The surface that the binder covers is built from one helix of the target together with nearby strands and loops. The target is a perlucin-like protein from the mussel Mytilus trossulus, and the binder is a nanobody (VHH) of 123 residues. Every structure here, and every gain or loss in binding, is a computational prediction rather than an experimental observation.

Target sequence: MWYYILICLFACSFYNVICQTECQNGWIHHGASCYYFSDNTKNWDTSSASCQAHHAELVTIETADENAFIYSITSKLGGSFWLDGTDEYSEGKWEWASTGYALDYSNWYPGEPNNDGDEDCLMTGDSFKALWNDDNCGSHQKFICEKKLDNTIVG

Starting nanobody: QVQLVETGGGLVQAGGSLRLSCVASGGTSNLDWMGWFRQAPGKERDFVAGIFIDSGFTYYQDSVKGRFTISRDNAKNTVYLQMNSLKPEDTAVYYCKADVETDDEEYPYEPVWGRGTLVTVSS

Co-folded model of the target and the binder:
């Protein structure tokens, strides 16, 4: 890991724009990704489009470590945030919209998802601690974008 | 028991500056994060700026980036909000918040709030 960091720093010094190991202003670095936590609220579809306008996607949470990081921020900011998860495409089957993969890791609030046949989208927030909940995709929530660093200039 | 006291609010002309201070006292060894929120009349309380105690990492609401700076005096458990180029829409009660780490895995952070300090920006 530190060997990769040294190589990347050297390459960035030599070419300035070839290696992107730091996140853009306003985005928070964690692991191999940069994260943006919105100030404004949007429905799920518009939130996804906003992330894509920044060449990112709504956040996918694949590990407990990533979930803990997300909560370390949402607990400070307050409110509820859209994630990339939805059961919109296959009723009752939750998946990450950007990849189409099923939720392998999950951290649902006890008794959730409470899907009464409506298409729902995945969210988290300070009122759920580190846990997840579903809400109608038309509801207005803050949102979290994720942009992976591994797929930038150097690949 | 962490307690927060804000100072530095007041009346200022548009384009002017103010510096807010938030002093944390009491059992401050477990402070994880400190930050500022604001509440305009008839509005919900919104995040402004925050700082992580261990890393010193800072981040800001988009509308204040480049105008506001959050900083910390490590020795005094004091967080400052330098507010420059103030606009009438910055008028609000500004609240200091701290998150204190707990021993509870389910509830790892306990929020503490100050009582707030009023900032009024006249046009």

Residues are numbered sequentially along each chain, without an antibody numbering scheme. Each round makes one or more swaps in the working design, the best nanobody up to that point, and is judged against it. Swapped residues always belong to the binder.

Round 1 tries Trp33Glu in CDR1, and the swap is predicted to be deleterious. A large aromatic ring gives way to a flexible acid. Neither the starting nanobody nor the variant can be placed reliably on the target, so no contact explains the difference. The swap is dropped.

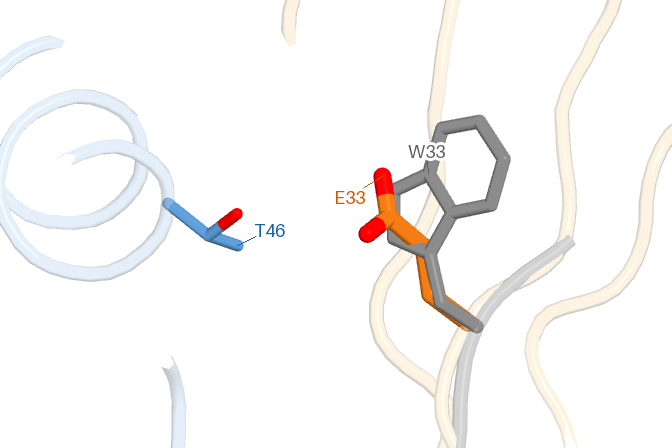
Trp33Glu near target Thr46, with the earlier binder laid onto the variant's pose; close-ups show the old side chain in gray, the new one in orange and target residues in blue. Dashes in these pictures mark polar contacts in a single prediction; some don't hold up in repeat predictions, and the text doesn't count them.

Round 2 combines Tyr59Ile in CDR2 with Tyr109Asp in CDR3, and the pair is inferior by the score. One tyrosine becomes a branched hydrocarbon and the other a short acid. The binding mode stays uncertain, neither swap can be singled out, and both are discarded.

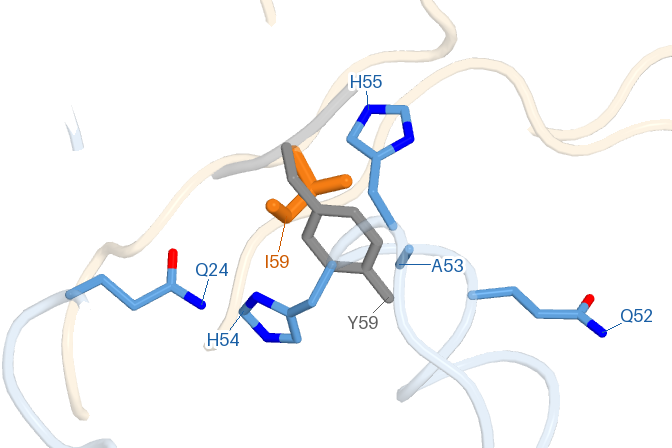
Tyr59Ile near target Gln24, Gln52, His54 and His55, with the earlier binder laid onto the variant's pose.

In round 3, Tyr107Trp and Tyr109Ser are together predicted to be deleterious. CDR3 gains ring area at one position and loses its ring at the other. With no trustworthy complex to inspect, the cause is unknown, and both tyrosines stay.

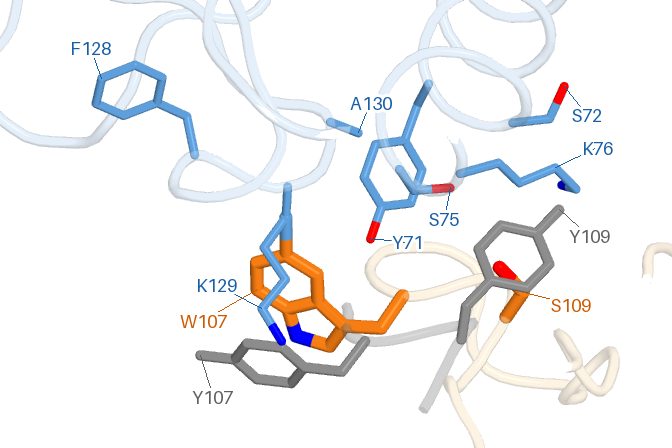
Tyr107Trp and Tyr109Ser, with target Tyr71, Ser72, Ser75, Lys76 and Lys129.

Round 4 tests Pro108Ile, which is inferior by the score. Proline restricts the backbone, so replacing it may loosen CDR3, although the docking is too uncertain to confirm this. Pro108 is retained.

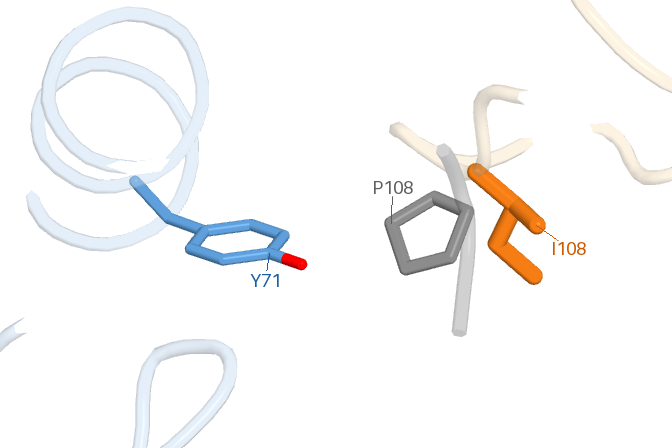
Pro108Ile beside target Tyr71.

Round 5 pairs Phe57Asn with Tyr59Asn in CDR2, and the predicted effect is deleterious. Small polar amides offer far less nonpolar surface than the rings they replace, but again there is no dependable placement to show whether that is the cause. The starting sequence remains the working design.

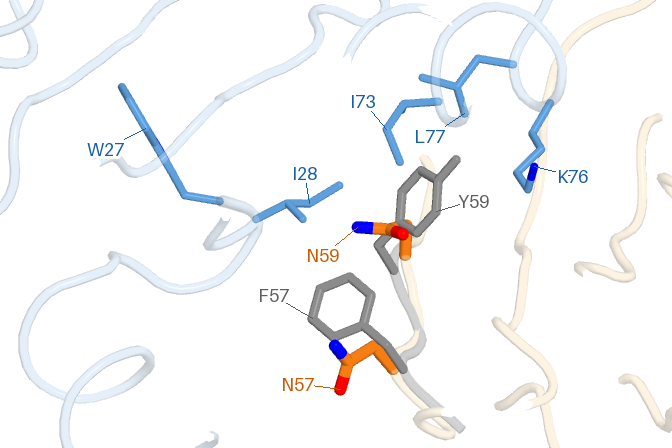
Phe57Asn and Tyr59Asn, with target Trp27, Ile28, Ile73, Lys76 and Leu77.

Round 6 makes Trp33Phe, and this swap is predicted to be beneficial. The nanobody now settles into a credible position, with Phe33 resting against Lys76 on the target helix. A lysine carries a hydrocarbon stem beneath its charged tip, and an aromatic face suits both parts. Phenylalanine may fit here where the bulkier tryptophan does not, though the tryptophan's own contacts are unknown. Phe33 enters the working design.

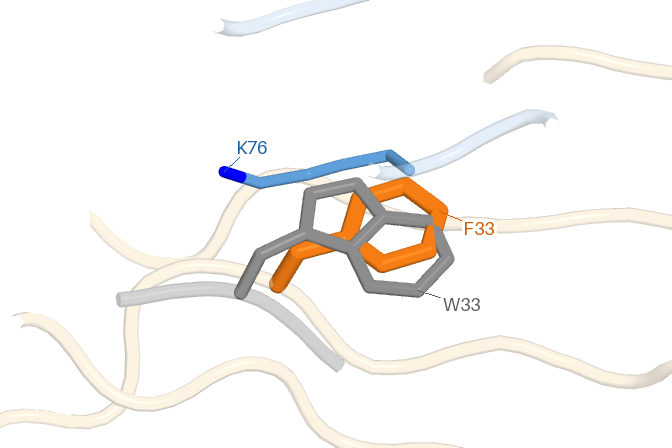
Trp33Phe beside target Lys76.

Round 7 introduces Lys97Trp at the base of CDR3, and the variant is far inferior by the score. Lys97 hydrogen-bonds to the backbone of target Ser75 and Lys76, near the end of the helix, where exposed carbonyls favor a positive donor. Tryptophan leaves the nanobody without a reliable placement, probably because a rigid, neutral ring cannot reproduce the lysine's reach and charge. Lys97 stays.

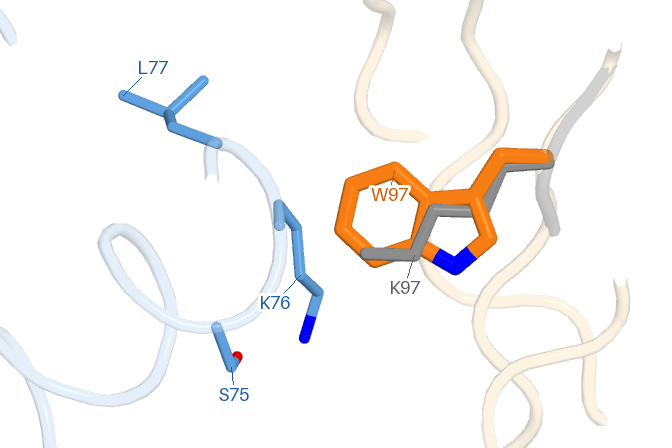
Lys97Trp with target Ser75, Lys76 and Leu77, the variant laid onto the earlier design's pose.

For round 8 the swap is Phe33Lys, predicted to be strongly deleterious. The ring lying against target Lys76 becomes another positive side chain, and the binding mode turns uncertain. Repulsion may contribute, but glutamate also fared poorly here in the starting design, so the broader inference is that this position prefers a compact, uncharged ring. Phe33 is kept.

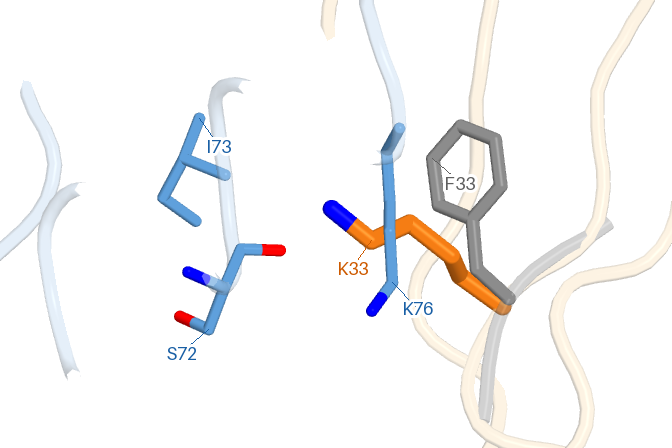
Phe33Lys with target Ser72, Ile73 and Lys76, the variant laid onto the earlier design's pose.

Round 9 makes Phe57Tyr and Tyr109Phe together, and by the score the result is far inferior. In the working design, Phe57 touches Ile28 on a target strand, while Tyr109 lies against Tyr71 and Ser72 on the helix. The variant has no convincing placement. A hydroxyl added beside the nonpolar Ile28 could be costly, as could one removed beside the polar Ser72, and this round cannot separate the two. Neither swap is adopted.

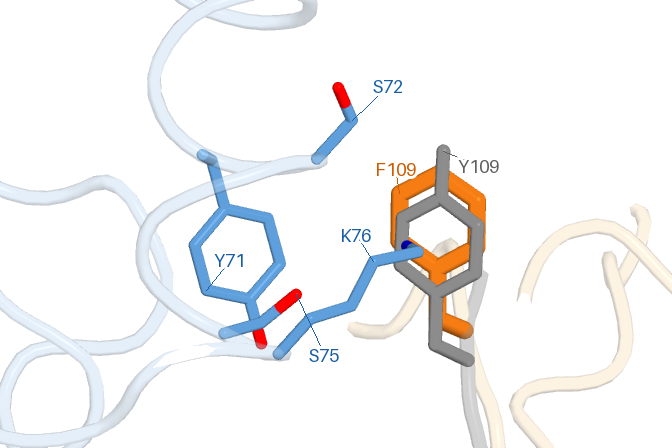
Tyr109Phe with target Tyr71, Ser72, Ser75 and Lys76.

In round 10, the CDR3 swaps Asp99Ala and Pro108Glu are jointly predicted to be deleterious. Ala99 still touches target Lys76, as the aspartate does, but offers it no opposite charge. Pro108 leans on target Tyr71, whereas Glu108 finds no lasting partner. The neighbors shift too: binder Tyr109 loses Tyr71, and binder Tyr107 leaves target Lys129 for Ala68. The loop appears to sit differently, though either swap could be responsible, and both are set aside.

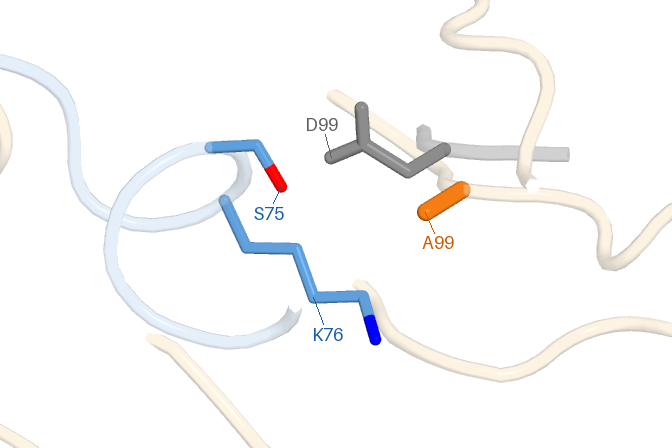
Asp99Ala with target Ser75 and Lys76.

Round 11 tries Tyr59Leu in CDR2, which is superior by the score. Tyr59 contacts target Ile28, Phe37 and Leu77 and hydrogen-bonds to the backbone of that Phe37. Leu59 only grazes target Ile28, Ile73, Lys76 and Leu77. Elsewhere, binder Asp62 gains a hydrogen bond to target Tyr36, and binder Lys97 loses its bond to the Lys76 backbone. The contacts do not clearly explain the gain, but a smaller nonpolar side chain may let the nanobody sit more comfortably on this largely hydrophobic patch. Leu59 is carried forward.

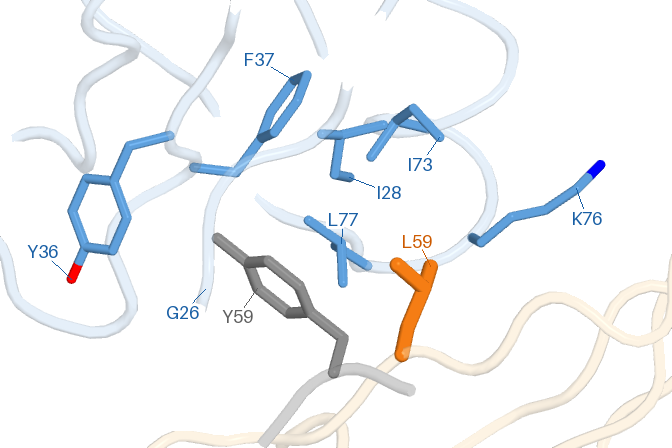
Tyr59Leu with target Ile28, Tyr36, Phe37, Ile73, Lys76 and Leu77.

Round 12 lengthens an acid with Asp99Glu, and the prediction is that this is deleterious. Asp99 touches target Lys76 and forms a salt bridge with it. Glu99 keeps both interactions and also reaches and hydrogen-bonds to target Ser75, while binder Asp62 loses touch with target Asp39. More local contact is therefore no guarantee of a better design. The longer chain may nudge the binder out of position, or cost more to hold still. Asp99 remains.

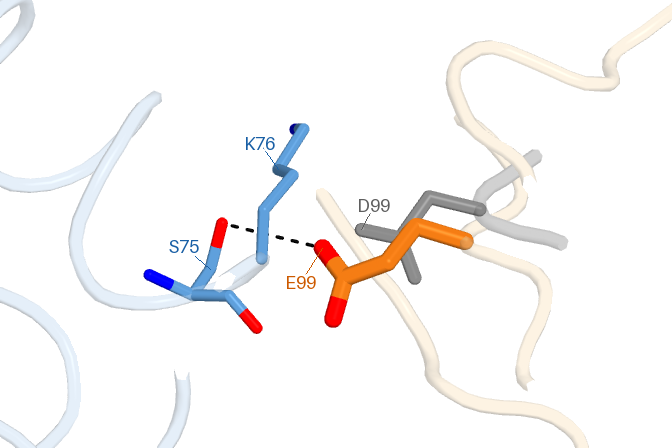
Asp99Glu with target Ser75 and Lys76.

Round 13 brings Val100Thr and Glu101Leu into CDR3, a combination predicted to be beneficial. Neither position touches the target consistently before or after, so contacts offer no explanation. The pair removes a negative charge from a very acidic loop and may alter its preferred shape, but the credit cannot be divided. Both swaps join the working design.

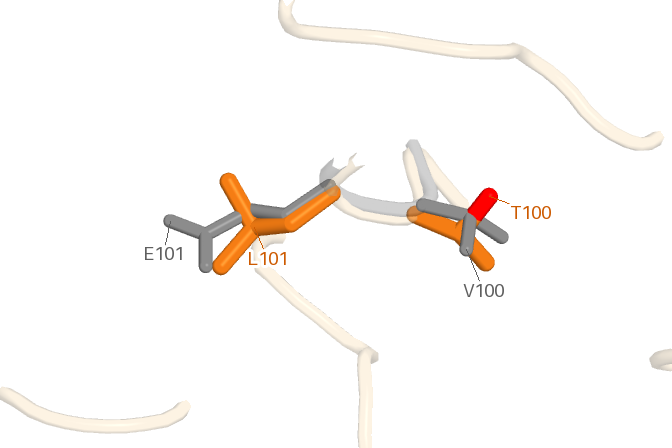
Val100Thr and Glu101Leu, with no target residue close enough to be drawn.

With Tyr109His, round 14 gives a variant that is far inferior by the score. Tyr109 spreads across target Tyr71, Ser72 and Ser75, whereas His109 makes only a hydrogen bond to Tyr71. Binder Pro108 also loses Tyr71, and binder Tyr107 loses target Lys129. Binder Leu59 closes in on target Ile28 and Lys97 regains the Lys76 backbone, but these gains do not compensate. The full tyrosine side chain seems to hold this stretch of CDR3 against the target, which fits the poor results of the earlier pairs that replaced it. Tyr109 is kept.

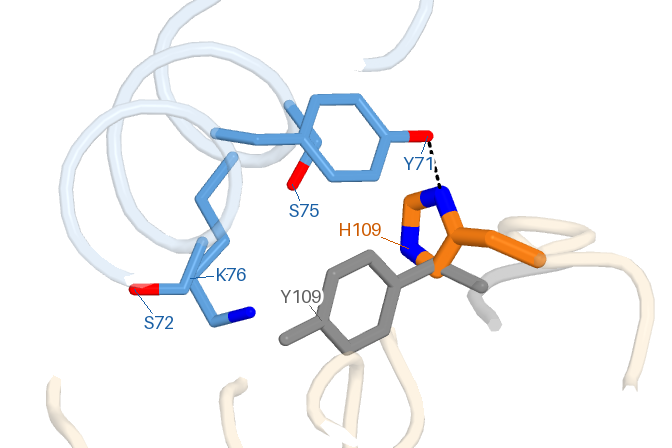
Tyr109His with target Tyr71, Ser72, Ser75 and Lys76.

Round 15 tests Leu59Glu, and the predicted effect is strongly deleterious. Leucine's light contact with target Ile28, Ile73, Lys76 and Leu77 gives way to a complex that cannot be modelled with confidence. Despite the nearby lysine, the surroundings are mostly hydrocarbon, and a carboxylate would probably shed water there with little in return. Even a lightly touching position can be selective, and Leu59 stays.

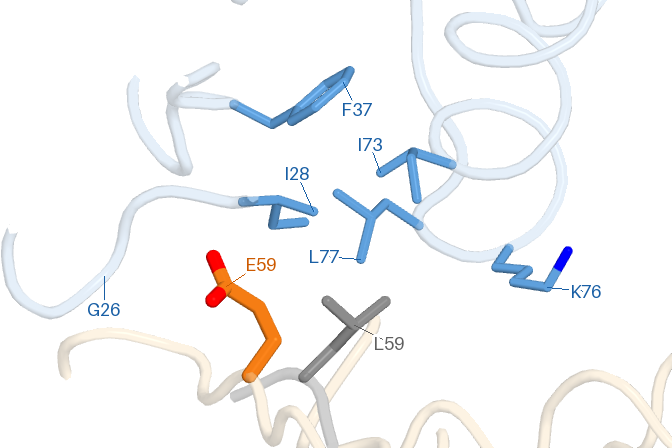
Leu59Glu with target Gly26, Ile28, Phe37, Ile73, Lys76 and Leu77.

Round 16 couples Phe52Ile in CDR2 with Asp99Arg in CDR3, and the pair is predicted to be highly deleterious. Phe52 lies against target Ile73 and Lys76, and Asp99 forms its salt bridge with the same lysine. The variant removes the ring, reverses the charge and no longer docks reliably. Repulsion between arginine and lysine is a plausible cause, but lost ring contact may matter too. Both swaps are discarded.

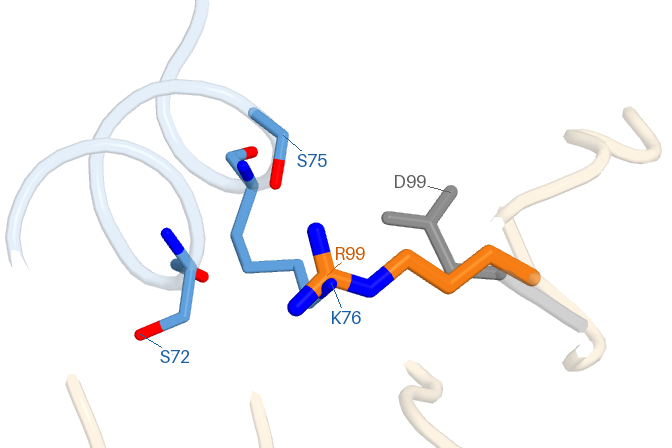
Asp99Arg with target Ser72, Ser75 and Lys76, the variant laid onto the earlier design's pose.

Round 17 makes Phe52Leu alone, which is inferior by the score. Leucine touches the same target residues, Ile73 and Lys76, so the identity of the partners does not explain the loss. A broad, flat ring presumably covers them better than a branched chain does. Phe52 is retained.

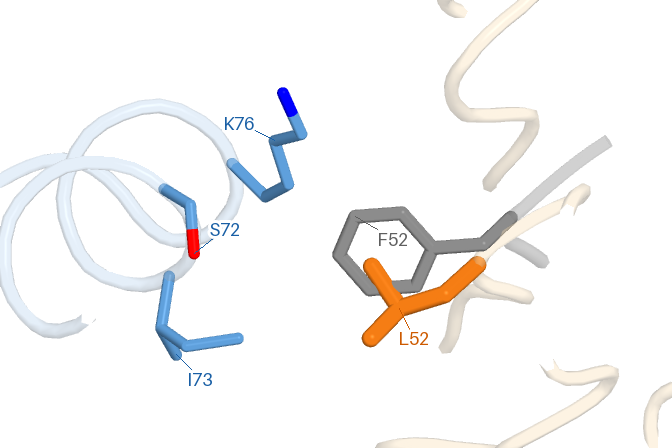
Phe52Leu with target Ser72, Ile73 and Lys76.

The best design overall is the working design from round 13, carrying Trp33Phe, Tyr59Leu, Val100Thr and Glu101Leu. It is far superior to the start by the score, and its predicted interface is of moderate confidence.

Final nanobody: QVQLVETGGGLVQAGGSLRLSCVASGGTSNLDFMGWFRQAPGKERDFVAGIFIDSGFTLYQDSVKGRFTISRDNAKNTVYLQMNSLKPEDTAVYYCKADTLTDDEEYPYEPVWGRGTLVTVSS

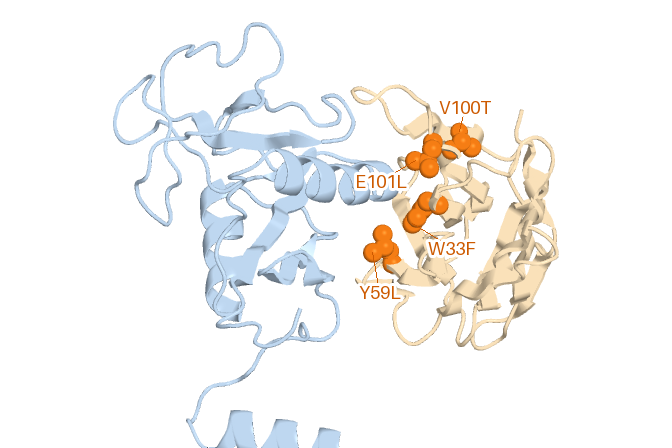
The whole final complex, with the target in pale blue, the binder in pale orange and the side chains that differ from the start as orange spheres.

The predictions favor a binder that surrounds target Lys76 with rings and short acids. Binder Phe33 and Phe52 lie against that lysine, with Phe52 also covering target Ile73, while binder Asp32 and Asp99 form salt bridges to it. Binder Lys97 supplies a long, positive donor for the backbone of target Ser75. Along the helix, binder Tyr109 covers Tyr71, Ser72 and Ser75, supported by Pro108 on Tyr71 and Tyr107 on the target's Lys129.

On the neighboring hydrophobic patch, the models favor nonpolar side chains: binder Phe57 against target Ile28, a leucine at binder position 59, and the framework's Phe37 and Phe47 against target Leu77. At the edge, binder Asp62 hydrogen-bonds to target Tyr36 and, through its backbone, to target Asp39, despite their like charges. Asp32, Asp62 and the framework phenylalanines were never varied, so their roles rest on the modelled structure alone. Thr100 and Leu101 are favored as a pair, without steady target contact.

The predictions argue against a charge at binder position 33 or 59, a bulky ring at 97, a longer acid at 99, and giving up the phenylalanine at 52, the proline at 108 or the tyrosine at 109.